# Reading a nanobody interface on a DUF2442 domain

The target is a bacterial DUF2442 domain-containing protein, and the sequence used may be a single domain of it. The binder is a nanobody, numbered sequentially along its chain. Structures and outcomes alike are computed, not measured: a structure prediction model builds each complex, and each edit's effect is inferred from how well the model rates the interface.

Target sequence: MKLHKVKEVSVLPGLRLSVQFANCTTKIYDTAPLIRCLPAFAALEDEVLFGSVEVNQGGDGTVWNDELDLPCDEL

Starting design: QVQLVESGGGLAQAGGSLRLSCAASGRTSDIYIMAWFRQPPGKEREFVAAGSWRHGLEYYADSVKGRFTISRDNAKNTVYLQMNSLKPEDTAVYYCAALGLLLDETSNELVYWGQGTQVTVSS

The two are predicted to dock like this:
């Protein structure tokens, strides 16, 4: 069902995210390689945009805007 | 902890095709994205294409859209770059890269590179 949905996301220094799932598991995502290597994600070097991250509507990842999101799963 | 081996490079004529392969071994479960980069003679390395390991996401540089296609075979831990309608400006050393996003106790690196394979396109 929805056992491992994303519950909460927090910004950490160094373009990192702390993602808490509904089963109380937390994973640390280091997004810096993604942002530096893929042009589609380069806008996230802007601290204001990066800091605007939220859990997406379906709870299956995080989102910054209509163009930029990151799927997150427990697996 | 991840080793990448490229193959499939060589000499092609303009308008021709080549398929590059990148076989991953080692701790491949942590790979989020496999990507291709290239370094033309006398220029900086530039992004070519990327695809997600478990999701259906694909990204392409504008210069290769419609001509190059990335694909994967997860059973063989291998990604491919199908290069069609080749042009002399596609001449470069092509590098495979693996990008991970998750930090854990045993991983100190999130980007791994292959040694590269030469692609030469003559007019």
């Amino acid at each position: 069902m929805k056992l491992h949905k994303v519950k909460e996301v927090s910004v950490l220094p160094g373009l990192r995210l702390s993602v808490q799932f509904a089963n109380c598991t937390t994973k640390i995502y280091d997004t810096a390689p993604l942002i530096r290597c893929l042009p589609a994600f380069a806008a996230l070097e802007d601290e204001v945009l990066f800091g605007s991250v939220e859990v997406n509507q379906g709870g299956d990842g995080t989102v910054w805007n209509d163009e930029l999101d990151l799927p997150c799963d427990e697996l | 902890q991840v080793q990448l081996v490229e193959s499939g490079g060589g000499l092609a004529q303009a308008g021709g095709s080549l398929r590059l392969s990148c076989a991953a071994s080692g701790r491949t479960s942590d790979i989020y994205i496999m990507a291709w980069f290239r370094q033309p003679p006398g220029k900086e390395r530039e992004f070519v294409a990327a695809g997600s390991w478990r999701h259906g996401l694909e990204y392409y540089a504008d210069s290769v859209k419609g001509r190059f296609t990335i694909s994967r075979d997860n059973a063989k831990n291998t990604v491919y770059l199908q290069m069609n309608s080749l042009k002399p400006e596609d001449t470069a050393v092509y590098y495979c890269a693996a990008l991970g996003l998750l930090l854990d106790e045993t991983s100190n690196e999130l980007v791994y590179w292959g040694q590269g394979t030469q692609v030469t396109v003559s007019s």

In the starting design, CDR3 does much of the work. Leu101 and Leu103 make backbone-to-backbone hydrogen bonds with target Asp30 and Ile28, while the leucine side chains of this loop pack against Lys27, Tyr29, Leu34, Cys37 and Leu70. Phe37 and Phe47, from the binder's framework, cover Cys37, Leu38 and Pro39. CDR1 adds Tyr32 on Leu70 and Ile33 on Leu38. CDR2 adds Tyr59 on Leu38, Ala40 and Phe41, His55 on Pro71, and a salt bridge from Arg54 to Asp73. The surface is thus a nonpolar patch with acidic residues along one side.

Each trial edits the best design so far, called the reference.

## Tyr32 and Leu101, where CDR1 and CDR3 meet Leu70

Trial 1 combines Tyr32Trp, His55Asp and Leu101Asp. Together they are expected to reduce affinity, so the reference stays. In the reference, Tyr32 and Leu101 share Leu70, and Leu101 also packs on Tyr29 and Leu34. The model finds no placement it trusts for the variant, so its new contacts cannot be read. A charged aspartate in place of Leu101 probably suits these nonpolar neighbors badly.

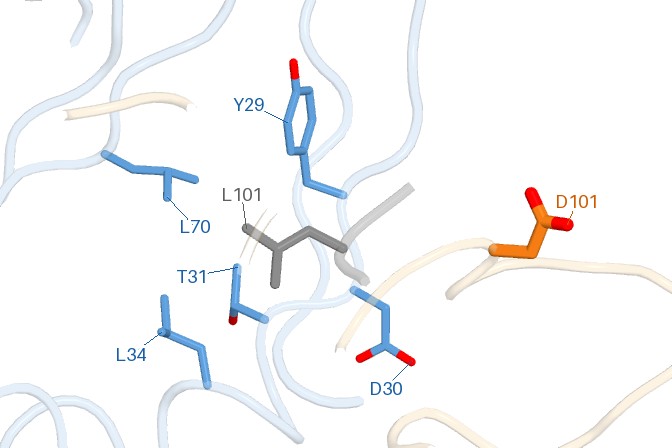
Leu101Asp laid onto the earlier design's pose, with the old side chain gray, the new one orange and target residues including Tyr29, Leu34 and Leu70 blue. These views use one predicted model apiece and draw its polar contacts as dashes; the text counts only contacts that most of the models share.

Trial 2 makes Tyr32Phe, Leu101Ser and Leu103Asn. Predicted affinity decreases sharply, and the reference is unchanged. Leu103 packs on Ile28 and Asp30 beside the contacts of Leu101. Again the predicted complex is too uncertain to interpret. Two polar side chains replacing leucines likely cost nonpolar packing, though the trial cannot divide the blame.

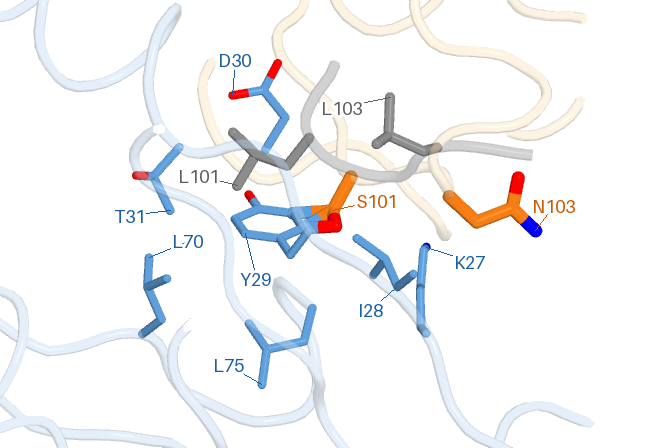
Leu101Ser and Leu103Asn near target residues Ile28, Tyr29, Asp30 and Leu70.

Trial 3 tests Tyr32His, Arg54Gly and Tyr59Gln. Predicted affinity is essentially unchanged, and the edits are not carried forward. His32 leaves Leu70 for Glu74, packing there and hydrogen-bonding to its backbone. Gly54 loses the salt bridge with Asp73, but its own backbone hydrogen-bonds to Glu74. Gln59 still packs on Ala40 and Phe41, gives up Leu38, and hydrogen-bonds to the backbone of Ala40. Ser52 and His55 also gain polar contacts, with Glu74 and Asp73. These gains may offset the losses.

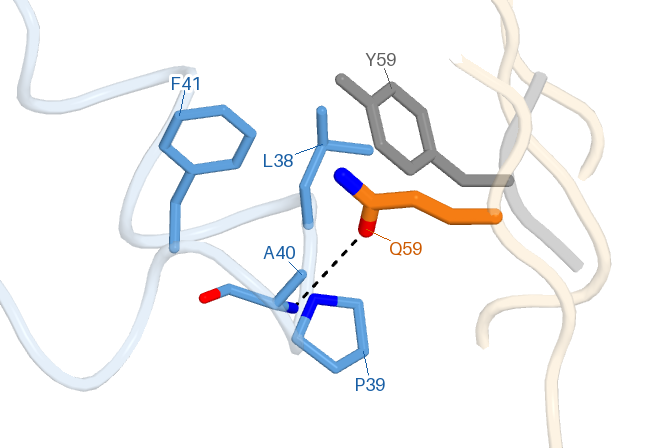
Tyr59Gln beside target residues Leu38, Pro39, Ala40 and Phe41.

Trial 4 pairs Tyr32Phe with Leu101Asn. The variant is a poorer predicted binder, and the reference holds. Phe32 remains aromatic, whereas Asn101 puts a polar group where leucine met Tyr29, Leu34 and Leu70. That mismatch is a plausible cause, but the model offers no dependable pose in which to check it.

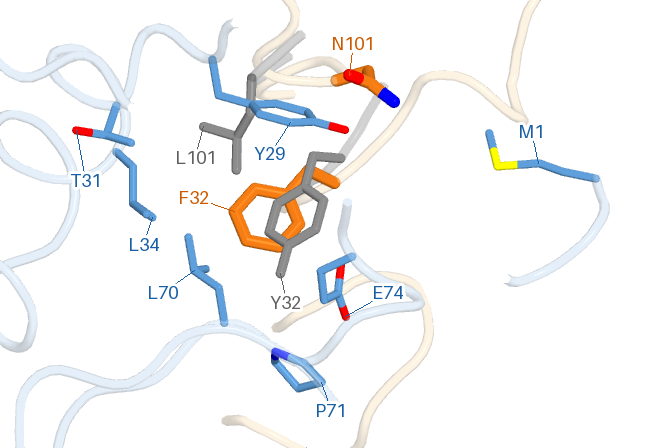
Leu101Asn and Tyr32Phe near target residues Tyr29, Leu34, Leu70 and Glu74.

## Positions 33 and 99, facing the helices

Trial 5 brings in Tyr32Lys, Ile33Tyr and Leu99Phe. Predicted affinity increases, and all three edits enter the new reference. Lys32 now packs on Glu74. Tyr33 reaches Leu34, Leu38, Phe41, Leu70 and Glu74, where Ile33 met only Leu38. Phe99 extends from Cys37 to Pro33, Leu34 and Leu38. Larger aromatic side chains probably cover more of this nonpolar patch, although the trial does not separate the three edits.

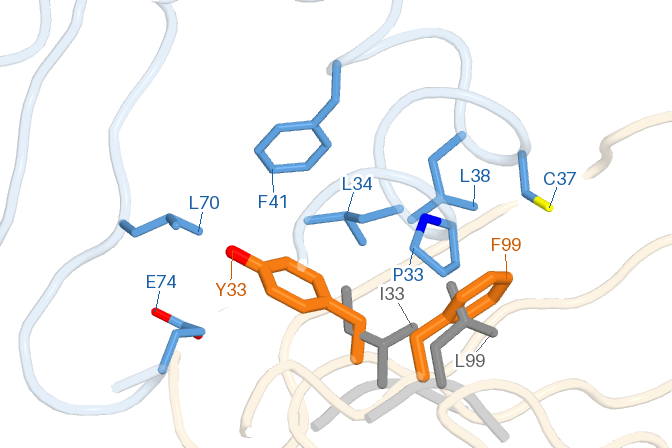
Leu99Phe and Ile33Tyr with target residues Pro33, Leu34, Cys37, Leu38 and Phe41.

Trial 6 changes Lys32Ser, Phe99Asp and Leu110Glu. A large drop in predicted affinity follows, and the reference remains. Phe99 sits among Pro33, Leu34, Cys37 and Leu38, while Leu110 packs on Asp30 and Pro33. The variant's pose is not reliable enough to show what replaces those contacts. Placing two acidic side chains in largely nonpolar surroundings is a likely problem.

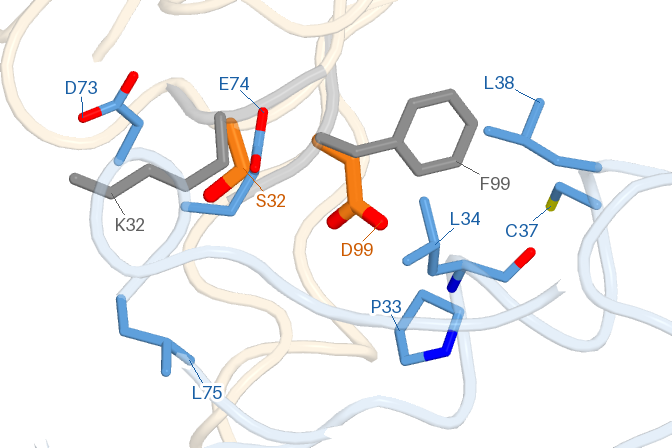
Phe99Asp and Lys32Ser laid onto the earlier design's pose, near target residues Leu34, Cys37, Leu38 and Glu74.

Trial 7 introduces Ser52Gly, Leu103Val and Ser107Pro. It is a poorer predicted binder, and none of the edits is kept. Yet Val103 preserves the backbone hydrogen bond with Ile28 and the packing on Ile28 and Asp30, and even adds Tyr29. Position 52 only grazes Glu74 before and after, and position 107 has no lasting contact either way. The contacts do not explain the decline.

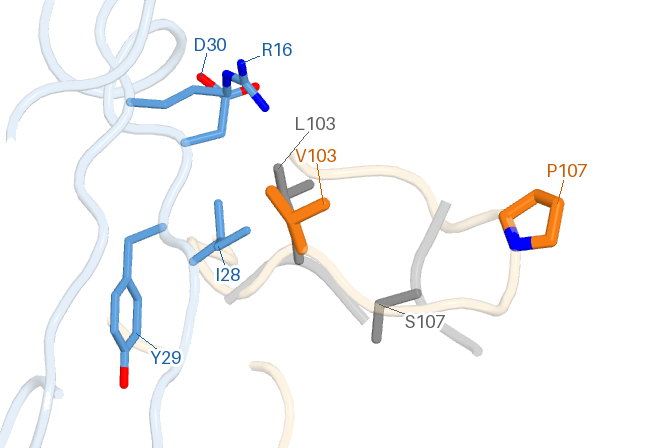
Leu103Val and Ser107Pro, with target residues Arg16, Ile28, Tyr29 and Asp30.

## CDR2 and the acidic loop

Trial 8 combines Tyr33Ile, which restores the starting residue, with Leu57Arg. The pair is expected to enhance affinity and becomes part of the new reference. The binder shifts on the target. Ile33 keeps Leu34, Phe41 and Leu70 but leaves Leu38 and Glu74. Leu57 had no steady contact; Arg57 hydrogen-bonds to the backbone of Asp66 and packs on Glu67. Tyr59 gains a hydrogen bond to the backbone of Glu67, and Lys32 moves from Glu74 to Tyr29. A positive charge at 57 plausibly suits this acidic stretch.

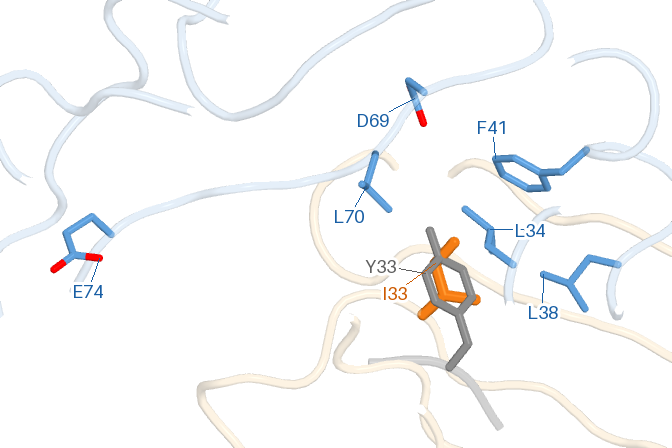
Tyr33Ile near target residues Leu34, Leu38, Phe41 and Leu70.

Trial 9 makes His55Ser and Gly100Thr. Predicted affinity stays about level, so the reference is retained. In the shifted pose, His55 hydrogen-bonds to Asp60 and Asp69 and packs on Asp60 and Pro71; Ser55 merely brushes Asp69. Position 100 touches Tyr29 only lightly in both versions. Ile33 loses Leu70, while Arg54 gains packing on Pro71, which may compensate in part.

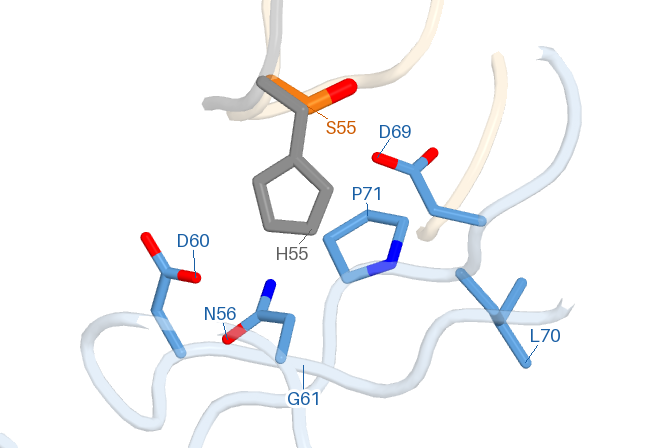
His55Ser beside target residues Asp60, Asp69, Leu70 and Pro71.

Trial 10 joins Ala50Thr, Ser52Gly and Leu102Ile. The result is a predicted binder of much the same quality, and the edits are left out. Thr50 still packs on Leu38, and Ile102 still packs on Lys27 and Tyr29. Gly52 retains a slight touch on Pro71. Elsewhere, His55 gains a hydrogen bond to Asp73 and Leu103 loses its packing on Ile28. Leucine and isoleucine are similar in size and polarity, which fits the preserved contacts at 102.

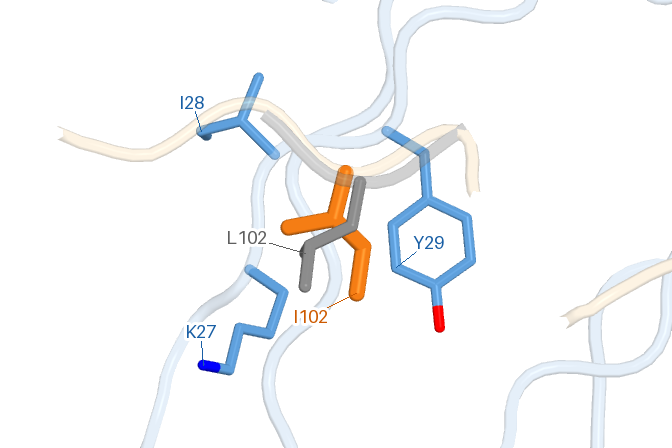
Leu102Ile with target residues Lys27, Ile28 and Tyr29.

Trial 11 tries Ile33Thr and Arg57Glu. Predicted affinity falls by a large margin, and the reference stands. Thr33 keeps Leu34 but loses Phe41 and Leu70. Glu57 makes no steady contact, so the links to Asp66 and Glu67 vanish. The salt bridge between Arg54 and Asp73 and the hydrogen bond from Tyr59 to the backbone of Glu67 are lost too. Glutamate probably meets repulsion from the acidic loop, but the share due to Ile33Thr is unknown.

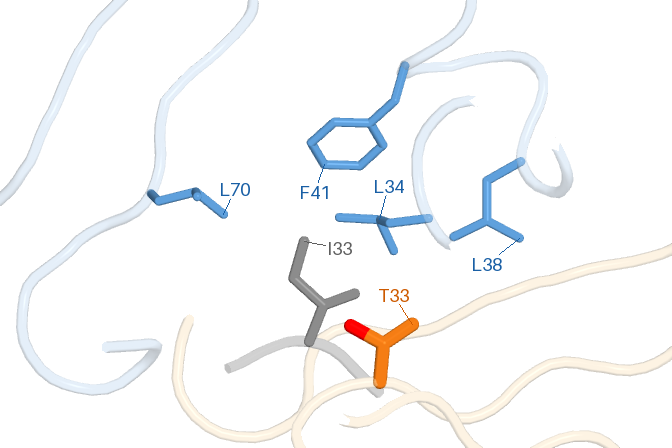
Ile33Thr near target residues Leu34, Leu38, Phe41 and Leu70.

## Position 35 and its neighbors

Trial 12 changes Ala35Ile, Phe99Ile and Leu101Phe. These edits are expected to reduce affinity and are not adopted. The pose moves: Ile35 gains packing on Leu38, but Ile99 keeps only Pro33 and Cys37, losing Leu34 and Leu38. Phe101 preserves the backbone hydrogen bond with Asp30 and contacts with Tyr29 and Leu34, yet drops Pro33 and Leu70. Ile33 also loses Leu34 and Phe41. Less nonpolar coverage by 33 and 99 may account for the result.

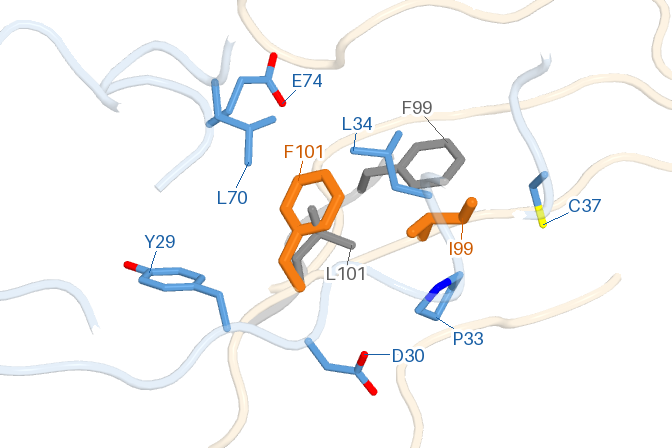
Leu101Phe and Phe99Ile near target residues Tyr29, Pro33, Leu34, Cys37 and Leu70.

Trial 13 takes up Ser52Gly, His55Ser and Leu103Val. Predicted affinity decreases, leaving the reference as it was. Val103 keeps its backbone hydrogen bond with Ile28 and gains Tyr29, but loses Arg16. Ser55 trades Asp60, Asp69 and Pro71 for Glu74, and Gly52 just touches Glu74. As the pose shifts, Ile33 leaves Phe41 and Leu70, a loss of nonpolar packing that may matter.

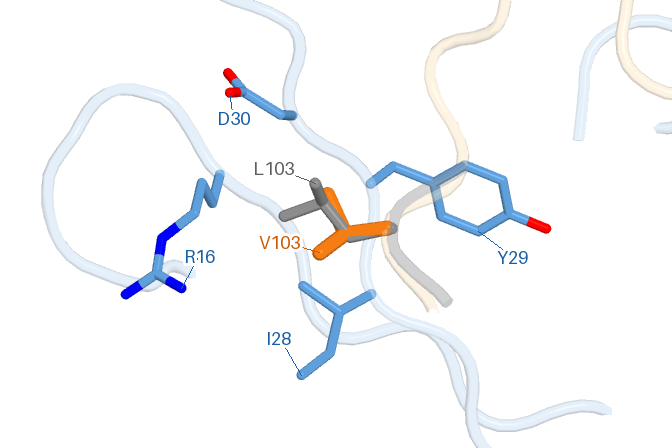
Leu103Val beside target residues Arg16, Ile28, Tyr29 and Asp30.

Trial 14 groups Ala35Phe, His55Tyr and Tyr59Arg. The variant is a far poorer predicted binder, so the reference continues. Ala35 is small and only skims Leu38, while Tyr59 packs on Ala40 and Phe41 and hydrogen-bonds to the backbone of Glu67. The model cannot place the edited binder with confidence. The bulk of Phe35 is one possible cause, but nothing here isolates it.

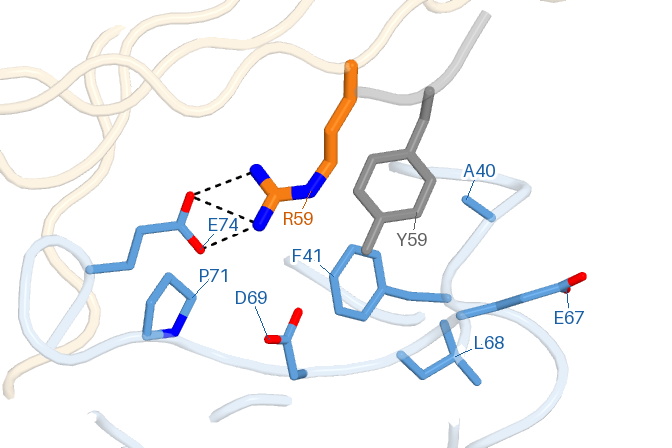
Tyr59Arg near target residues Ala40, Phe41, Glu67 and Asp69.

Trial 15 contains Ser52Asp, Tyr59Phe and Leu103Ile. It is expected to reduce affinity, and the reference is kept. Asp52 packs on Pro71 but lies close to Asp69, where two negative charges probably repel. Phe59 still packs on Ala40 and Phe41, without the hydrogen bond to the backbone of Glu67. Ile103 retains its backbone hydrogen bond and its packing on Ile28 and Asp30, but not on Arg16.

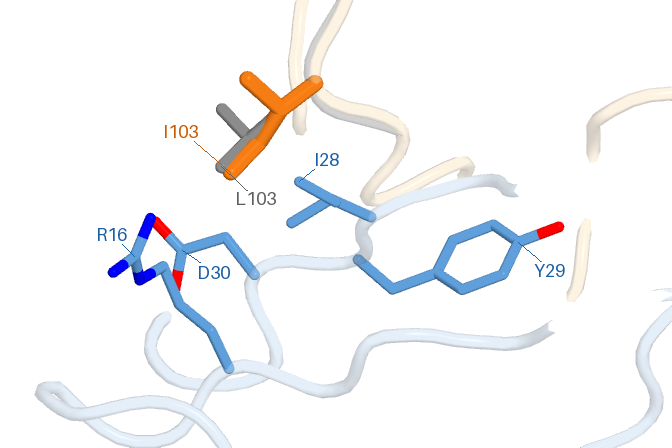
Leu103Ile with target residues Arg16, Ile28, Tyr29 and Asp30.

## The CDR2 edge and CDR1, around Pro71

Trial 16 assembles Arg54Phe, Tyr59Phe and Val111Thr. The combination is a poorer predicted binder and goes no further. Phe54 exchanges the salt bridge with Asp73 for packing on Asp60, Asp69, Leu70 and Pro71; Lys32 takes over a salt bridge with Asp73. Thr111 barely reaches Pro33, which Val111 packs against. Phe59 has no hydroxyl with which to keep the hydrogen bond to the backbone of Glu67, a likely contributor to the drop.

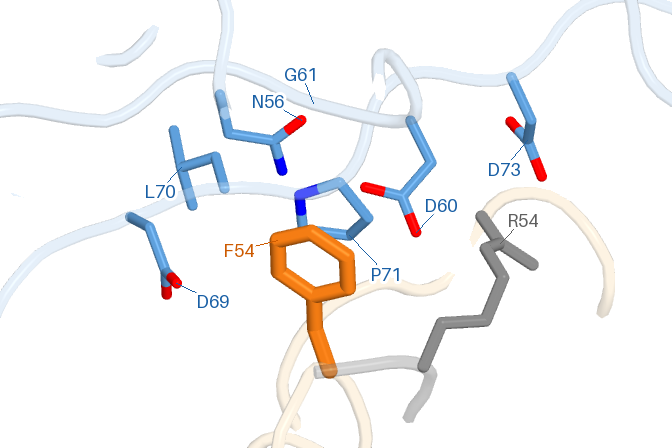
Arg54Phe near target residues Asp60, Asp69, Leu70, Pro71 and Asp73.

Trial 17 makes Ala35Phe, His55Tyr and Phe99Trp. Predicted affinity drops heavily, and the reference survives unchanged. The binder adopts a different pose. Phe35 packs on Leu34, Cys37 and Leu38, while Trp99 turns up against Tyr29, Thr31 and Leu34 and hydrogen-bonds to the backbone of Asp30. Tyr55 has only a faint contact with Asp73. The added bulk at 35 and 99 may be too much for the earlier arrangement.

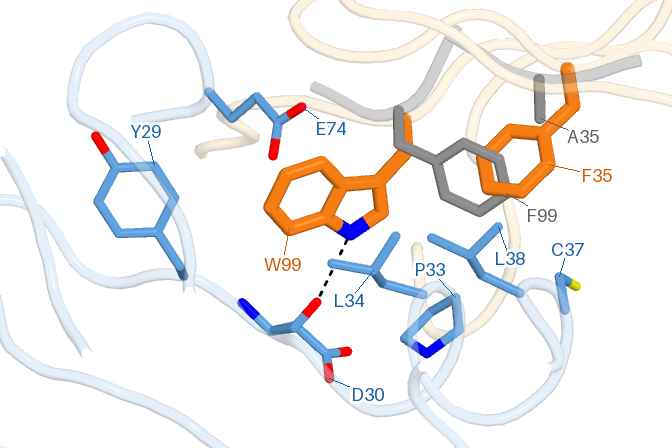
Phe99Trp and Ala35Phe with target residues Tyr29, Leu34, Cys37 and Leu38.

Trial 18 applies Asp30Ser, Lys32Ser and Ser52Gly. Predicted affinity increases, and the three edits join the reference. Position 30 has no steady contact before or after, and position 52 still only grazes Pro71. Lys32 packed on Tyr29, Pro71 and Cys72; Ser32 instead hydrogen-bonds to the backbone of Pro71. Ile33 gains Pro71 but loses Phe41 and Leu70, and His55 gains a hydrogen bond to Asp73. The small polar serine may suit this spot, but the contacts do not settle which edit helps.

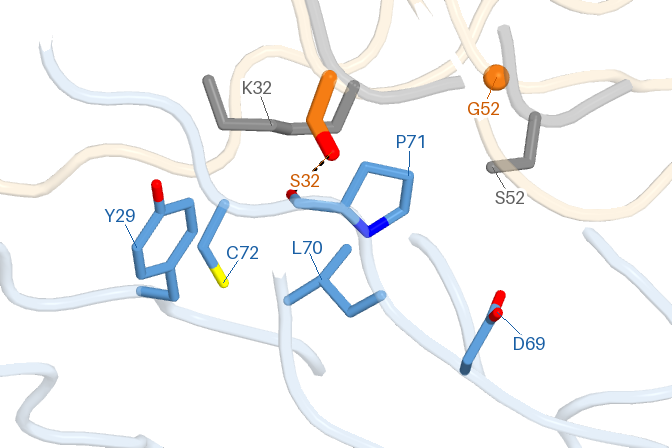
Lys32Ser and Ser52Gly near target residues Asp69, Leu70, Pro71 and Cys72.

## The final interface

The design from trial 18 is the overall best, with a large predicted improvement over the start. It differs from the starting design by Asp30Ser, Tyr32Ser, Ser52Gly, Leu57Arg and Leu99Phe.

Final design: QVQLVESGGGLAQAGGSLRLSCAASGRTSSISIMAWFRQPPGKEREFVAAGGWRHGREYYADSVKGRFTISRDNAKNTVYLQMNSLKPEDTAVYYCAAFGLLLDETSNELVYWGQGTQVTVSS

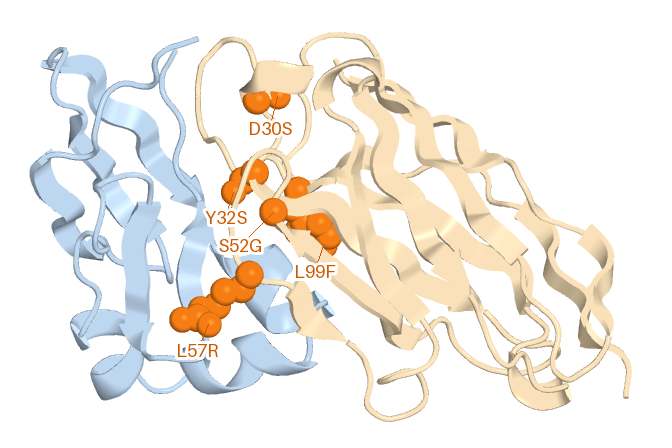
The whole final complex, target pale blue and binder pale orange, with side chains that differ from the start as orange spheres.

## What this target wants from a binder

The predictions favor a nonpolar center. Position 99 does best with phenylalanine over Pro33, Leu34, Cys37 and Leu38; aspartate, isoleucine and tryptophan all appear in poorer variants. Leucine at 101 is the safest choice, since every replacement tried there accompanies a decline. At 103, valine and isoleucine keep the backbone hydrogen bond with Ile28, but neither appears in an improved design. Position 33 favors a sizable nonpolar or aromatic side chain.

Around this center, the acidic residues favor a positive charge at 57, near Asp66, Glu67 and Asp69, and warn against acidic side chains at 52 and 57. Tyrosine at 59 combines packing on Ala40 and Phe41 with a hydrogen bond to the backbone of Glu67. Glutamine was tolerated there in the starting pose, whereas phenylalanine and arginine came with losses. Position 35 is best left small.

Other positions are more forgiving. Serine at 32 features in the best design, and also in a failed one alongside two acidic edits. Glycine at 52 appears in better, equal and poorer variants, so it is probably not decisive. Most edits came in groups, so these are preferences to test one at a time, not settled rules.